Designing a minibinder against a Mycolicibacterium serine/threonine protein kinase

The target is a serine/threonine protein kinase from Mycolicibacterium, possibly a single domain of it.

Target sequence: MFAIAAALASALVLGGDDTPSSRSPLAAPAQSSEPTGPSQAGRSTAAVDGVSGTDSRGFVGHSARCDSSSSPVALIRTAQSLAIICQTTSGDFYYRGERLRDGANLEIRNAQRSGPGFVAVNPADGARYAVMPDLLTISSNGRVDSSESALEYGAAQ

Starting binder sequence: SPEVEELFNLFVELSNREDSTEDFEYEAGGVELFRRDGELYVRYEGTLMSAAQFDPPQMRRFLERVLPQ

The two are predicted to dock like this:
């Protein structure tokens, strides 16, 4: 039986808003937000706003990332977990999750849209992973194994 | 089941060799056990799971459930 969220650490507020009541406008961000050329040829690309510590493939330094040929469509960070929904070039979705306390990770190739979010079912044990804007839920055998509030959530259109 | 015993014994052996980082891959009965970038994984029906999620009893139960007996 497999579940991504095993730690019961209370909401780990990463110092949430570090002492500054405002974002310090440091030197220009290191990311490529400056238009150094025509942005992506004007095509709308799914860029997920609202989730920190990411690049165009997902969570930097973590396993919750998309393959290079896939695009992120939803990301969630909780106190215990990272999870991402990726879309392949053929339009299929897959799920990747990571347990923060030890880096254990999971990939489920068959994810589907479900209401405002996505659901993936692990065929090895039937566990259901629901990535919703406010909540990451893992359930099996009719019981909720984990229900983790979103610290950050973002979805592409 | 010889496939269950083979995969289970390999899982235990590889888990106990924590200093081994050599890439490795073995597959039996639709279950893949492999090491990549120093991490041990199990793949089954398109689902990839860190082997660290399993203790030995959990791994045996999983293999007995999913492999032909």
């Amino acid at each position: 039986m497999f579940a991504i969220a095993a730690a019961l650490a209370s909401a780990l507020v990463l110092g949430g808003d570090d002492t500054p009541s405002s974002r310090s406008p440091l030197a220009a961000p290191a990311q490529s937000s400056e238009p150094t050329g025509p942005s992506q040829a004007g095509r709308s690309t799914a860029a997920v706003d609202g989730v920190s510590g990411t690049d165009s493939r997902g969570f930097v330094g973590h396993s919750a990332r998309c393959d290079s040929s896939s695009s992120p469509v939803a990301l969630i960070r909780t106190a215990q977990s990272l999870a991402i929904i990726c879309q392949t070039t053929s339009g299929d979705f897959y799920y990747r999750g990571e347990r923060l306390r030890d880096g254990a990770n999971l990939e489920i190739r068959n994810a589907q849209r479900s209401g405002p979010g996505f659901v993936a079912v692990n065929p090895a044990d039937g566990a259901r992973y629901a990535v919703m804007p406010d909540l990451l839920t893992i359930s099996s055998n009719g019981r909720v194994d984990s229900s983790e509030s979103a610290l950050e959530y973002g979805a592409a259109q | 089941s010889p496939e269950v015993e083979e995969l289970f014994n390999l899982f235990v052996e590889l888990s106990n060799r924590e200093d081994s980082t050599e890439d490795f891959e073995y597959e039996a009965g639709g279950v893949e056990l492999f090491r990549r970038d120093g991490e041990l994984y199990v793949r089954y029906e398109g689902t990839l799971m860190s082997a660290a999620q399993f203790d030995p009893p959990q791994m045996r139960r999983f293999l007995e459930r999913v492999l032909p007996q």

All structures and binding effects described here are computed by a prediction model, not measured in the laboratory.

The first variant combines Leu48Ile, in the binder's fourth strand, with Val66Phe, in its second helix. Neither original residue has a known partner, because the starting design cannot be placed reliably on the target. The variant ranks worse. Its placement is also uncertain, so contacts offer no explanation, and the starting design remains the incumbent, the best so far.

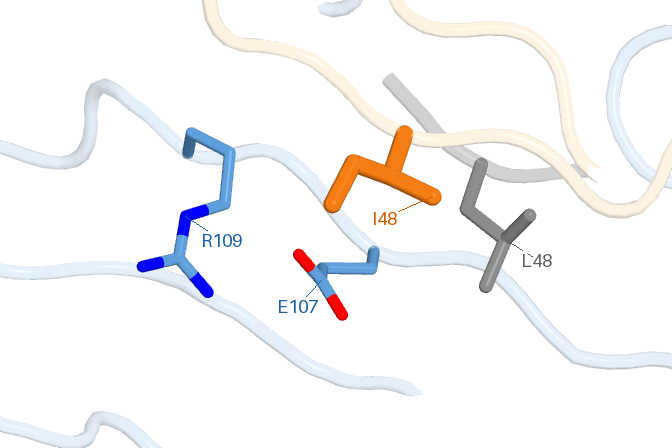
Leu48Ile near target Glu107 and Arg109, with the old side chain in gray, the new one in orange and target residues in blue. Here and below, any dashes link polar atoms that lie close in one sampled model; only those that persist from model to model count as bonds in the text.

Tyr41Phe removes a hydroxyl from the third strand, while Phe62Arg puts a charge in place of a ring in the second helix. Again the old residues have no dependable contacts. The pair is expected to reduce affinity and is dropped. No credible binding mode emerges to show why.

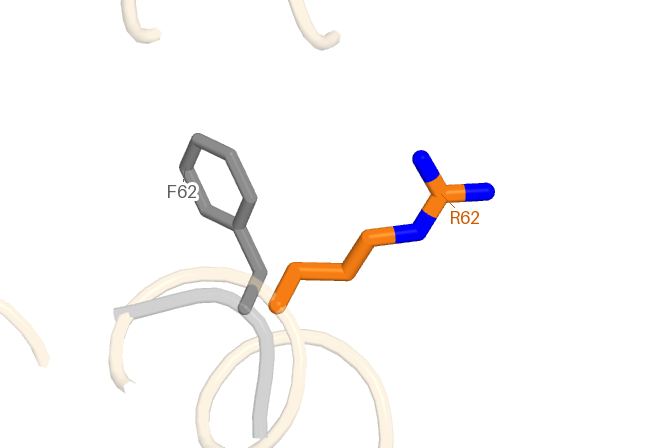
Phe62Arg, with the old binder laid onto the new pose and no target residue close enough to draw.

Met49Ile introduces a branched side chain at a fourth-strand position whose partners are still undefined. This variant is predicted to bind more weakly and is discarded. Isoleucine is less flexible than methionine, but with both complexes uncertain, the cause is unknown.

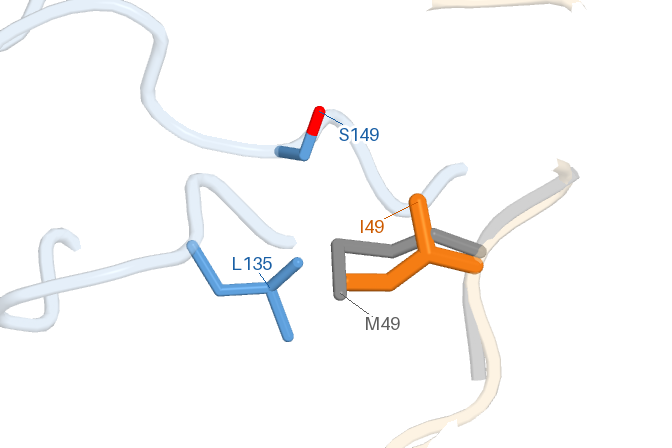
Met49Ile near target Leu135 and Ser149, with the old binder laid onto the new pose.

Ala52Leu and Gln53Gly alter neighbors in the loop after that strand, neither with an established contact. Together they are expected to enhance affinity, and the variant becomes the incumbent. The binder now has a well-defined position, with Leu52 resting against target Ala104 and Gly53 grazing target Ala7. Leucine may supply a nonpolar anchor while glycine lets the loop settle, though their contributions cannot be separated.

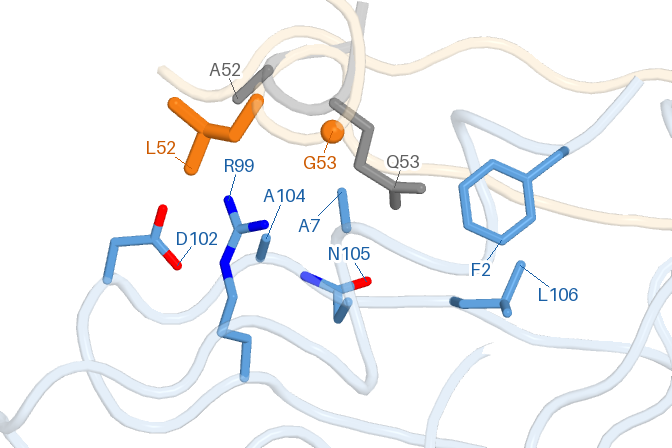
Ala52Leu and Gln53Gly among target residues including Ala7, Ala104, Asn105 and Leu106.

In this incumbent, Leu48 makes a backbone hydrogen bond with target Glu107. The replacement Leu48Phe is predicted to be tolerated, without a gain, so leucine stays. The binder shifts, the bond persists, and the ring lies against Glu107. Any of these side chains leaves the backbone free to pair, and the added packing apparently contributes little.

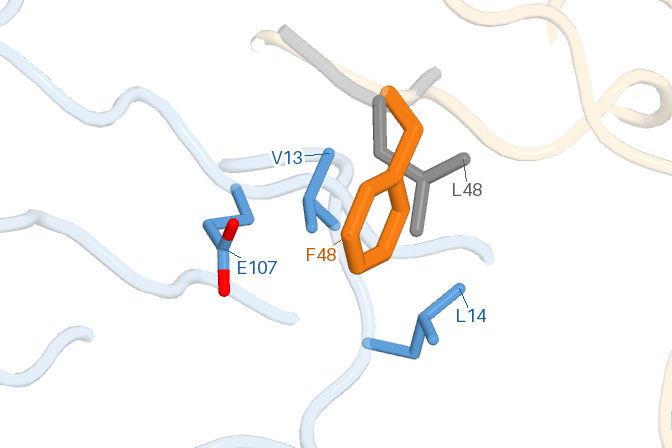
Leu48Phe with target Val13, Leu14 and Glu107.

The next variant carries Tyr41His and Glu45Val. Tyr41 only brushes target Asn105, whereas Glu45, in the loop before the fourth strand, leans on target Pro123. The combination ranks far worse and is rejected. The binder no longer has a reliable placement. Valine may suit the loop poorly, or histidine may unsettle the third strand.

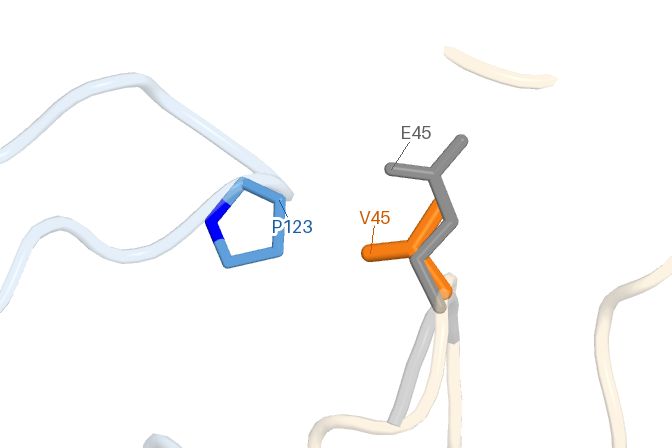
Glu45Val beside target Pro123, with the variant laid onto the earlier design's pose.

Phe54Met changes a loop residue with no lasting target contact, and Arg65Glu reverses the charge of a helix residue lying against target Asp125. The pair is predicted to be severely damaging, and the incumbent stands. Here too the defined binding mode disappears. Repulsion between Glu65 and Asp125 is a plausible cause, although this variant does not isolate it.

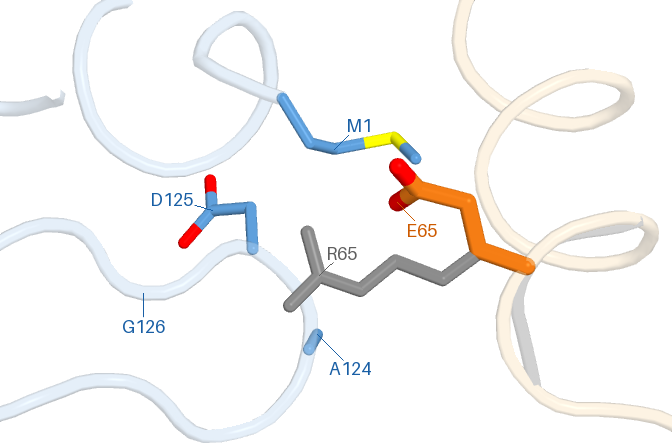
Arg65Glu near target Ala124, Asp125 and Gly126, with the variant laid onto the earlier design's pose.

Leu48Thr places a small polar side chain on the residue whose backbone pairs with target Glu107. The variant is predicted to bind more tightly and takes over as incumbent. The backbone bond survives a shift in pose, while binder Ser50 trades a hydrogen bond to target Asn105 for packing against it. Threonine generally suits strands and may steady this one, but the contacts do not clearly explain the gain.

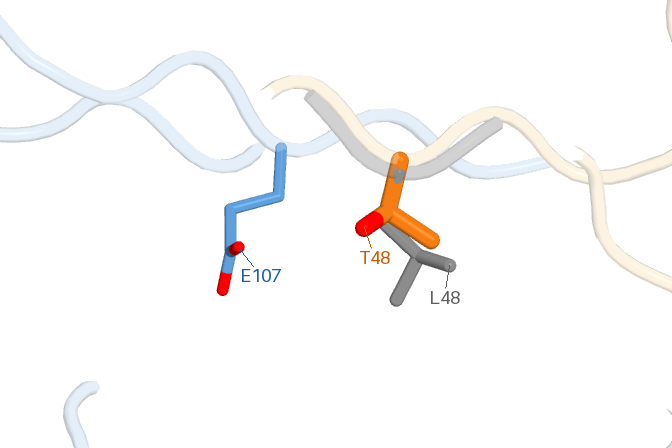
Leu48Thr opposite target Glu107.

Thr47Ala shortens a fourth-strand residue that touches target Pro123, and Asp55Thr removes a charge from a loop position with no persistent partner. The pair is expected to enhance affinity greatly, and both replacements are carried forward. Ala47 still meets Pro123, Thr55 remains without a steady contact, and binder Ser50 recovers its hydrogen bond to target Asn105. A smaller residue at 47 may let the strands seat more closely, though the lost charge could also matter.

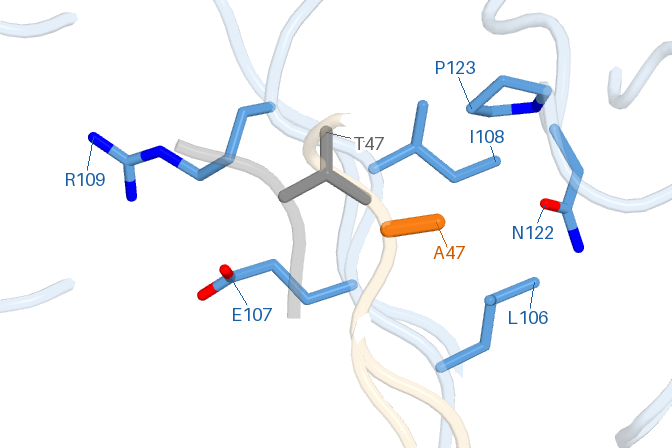
Thr47Ala with target Leu106, Glu107, Ile108, Arg109, Asn122 and Pro123.

Ala47Asn then puts an amide at that same contact with target Pro123. It ranks far worse, and alanine is retained. Asn47 keeps the contact, reaches target Ile108 and hydrogen-bonds to the backbone of target Arg109. However, binder Gly46 loses its backbone bond with Arg109, and binder Tyr44 leaves Pro123. The larger side chain seems to make its contacts at the expense of more valuable ones.

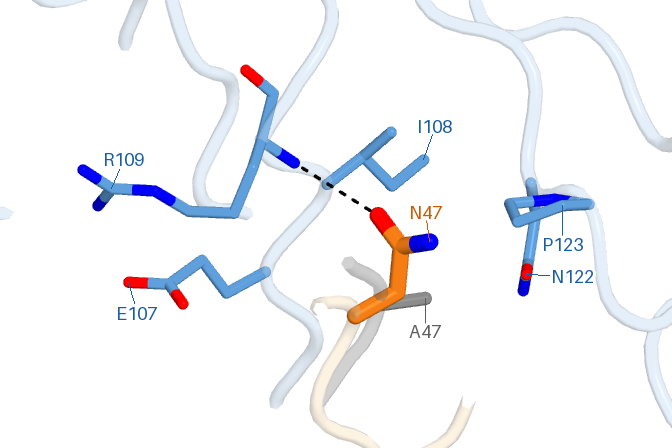
Ala47Asn with target Glu107, Ile108, Arg109, Asn122 and Pro123.

Ala51Leu and Phe54Met replace loop residues that have no regular hold on the target. Predicted affinity is essentially unchanged, so neither is adopted. In a shifted pose, Leu51 finds no steady partner, but Met54 meets target Phe2, and binder Arg65 and Val66 settle against target Asp125 and Ala124, respectively. Meanwhile binder Met49 leaves Ala124, and Ser50 loses its packing on target Ala104 and a hydrogen bond to target Asn105. Gains and losses appear to cancel. The tolerance of Met54 here also casts more suspicion on the earlier Arg65Glu.

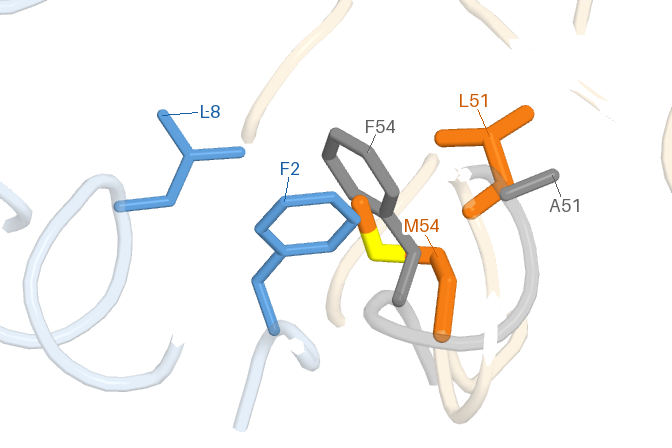
Ala51Leu and Phe54Met with target Phe2 and Leu8, the old binder laid onto the new pose.

Pro56Arg affects the start of the second helix, where proline has no stable target contact. The variant ranks about level with the incumbent, which stays. Arginine finds no partner either, probably explaining the indifference.

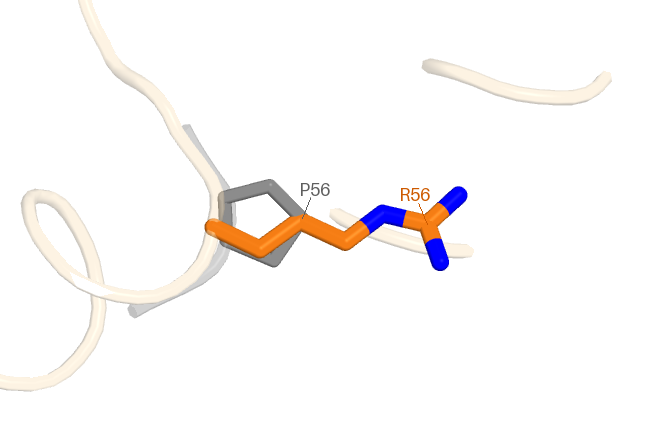
Pro56Arg, with no target residue near enough to draw.

Thr48Leu restores leucine at the backbone pairing with target Glu107, alongside Phe54Ile at a loop position lacking steady contacts. The combination is predicted to be tolerated but offers no advantage and is set aside. The pose shifts and the pairing holds, though binder Ser50 loses a hydrogen bond to target Asn105 and Ile54 gains no partner. Threonine's earlier benefit may depend on its surroundings, or Ile54 may offset its loss.

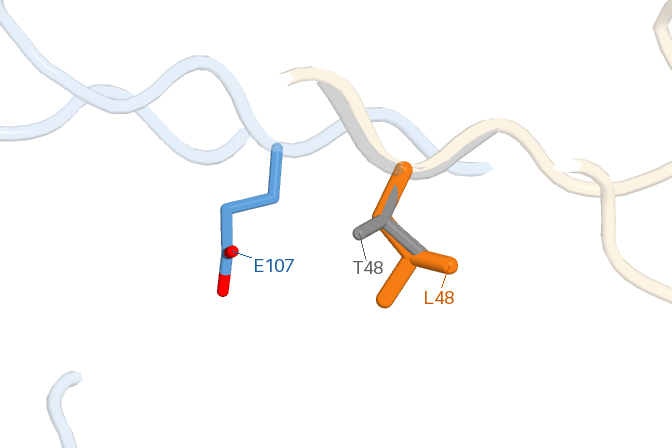
Thr48Leu opposite target Glu107.

Ser15Ala, in the first helix, is combined with Pro56Arg, and neither original residue engages the target consistently. Little change in affinity is expected, and the incumbent is kept. Both new residues likewise lack steady contacts, as befits positions outside the interface.

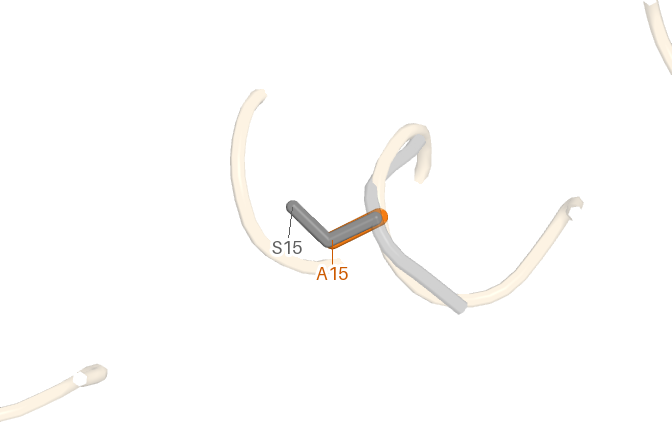
Ser15Ala, with the old binder laid onto the new pose and no target residue close enough to draw.

Glu45Gly removes the side chain resting on target Pro123, while Met49Asn replaces one that lies against target Leu106 and Ala124. The variant is predicted to bind much more weakly and is rejected. The binder shifts, leaving Gly45 scarcely in reach of Pro123 and Asn49 only skimming target Asn105, Leu106 and Asn122. Lost packing is the likely cause, since a short amide poorly replaces methionine's long nonpolar chain, but either replacement could dominate.

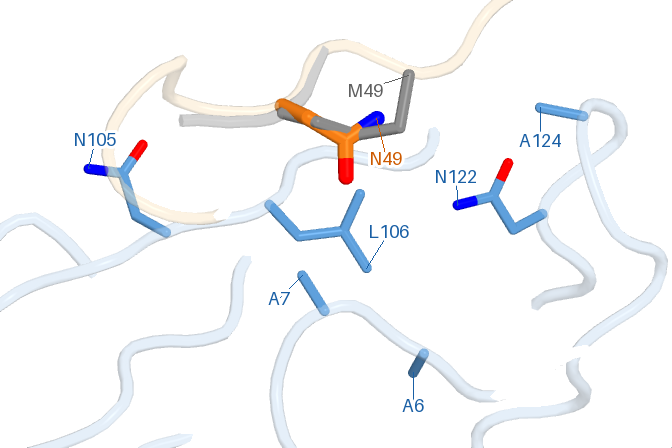
Met49Asn among target residues including Asn105, Leu106, Asn122 and Ala124.

Ala47Trp puts a bulky ring system at the contact with target Pro123, and Gln58Ser shortens a helix residue with no lasting partner. This pair is predicted to be strongly damaging and is not kept. The binder adopts a different pose, with Trp47 against target Gly97, Glu98, Arg99, Ala104, Leu106 and Ile138. Tryptophan probably cannot fit the original site, consistent with the asparagine result, although Ser58 may contribute.

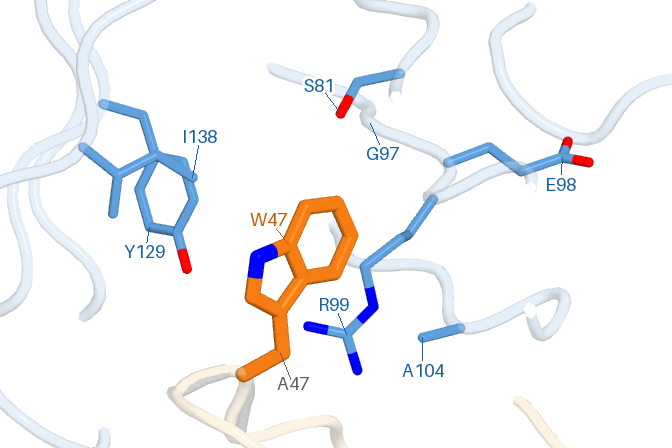
Ala47Trp near target Glu98, Arg99, Ala104 and Ile138, with the old binder laid onto the new pose.

The best design overall carries Thr47Ala, Leu48Thr, Ala52Leu, Gln53Gly and Asp55Thr. It ranks far better than the start, and its interface is predicted with confidence.

Final binder sequence: SPEVEELFNLFVELSNREDSTEDFEYEAGGVELFRRDGELYVRYEGATMSALGFTPPQMRRFLERVLPQ

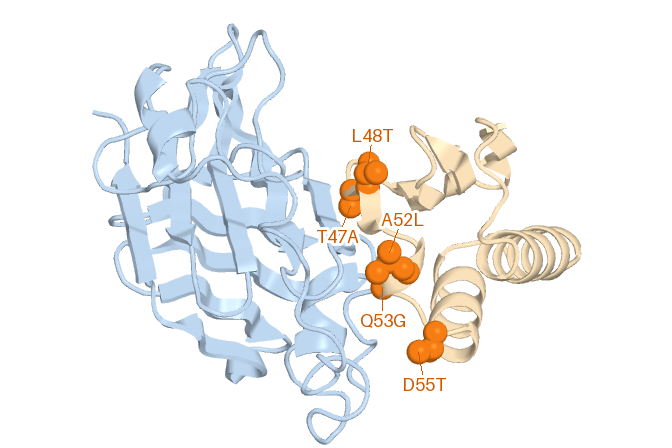
The final complex, with the target in pale blue, the binder in pale orange and side chains that differ from the start as orange spheres.

Against this target, the predictions favor pairing with a strand edge: binder Gly46, Thr48 and Ser50 make backbone hydrogen bonds with target Arg109, Glu107 and Asn105, respectively. Ser50 adds further hydrogen bonding to Asn105 and packs against target Ala104. Position 48 accepts varied side chains, with threonine preferred in one setting, whereas position 47 does best with a small one, alanine, against target Pro123.

Around this pairing, the predictions favor nonpolar packing, with binder Met49 on target Leu106 and Ala124, and Leu52, followed by Gly53, on target Ala104. The target loop bearing Pro123 and Ala124 is covered by the binder's aromatic Tyr44 and Phe62 and by Glu45, while binder Arg65 hydrogen-bonds to the backbone of Ala124. Asparagine at 47 is best avoided. So too, on the less certain evidence of paired replacements, are tryptophan at 47, valine or glycine at 45, a short polar residue at 49, and a negative charge at 65 near target Asp125.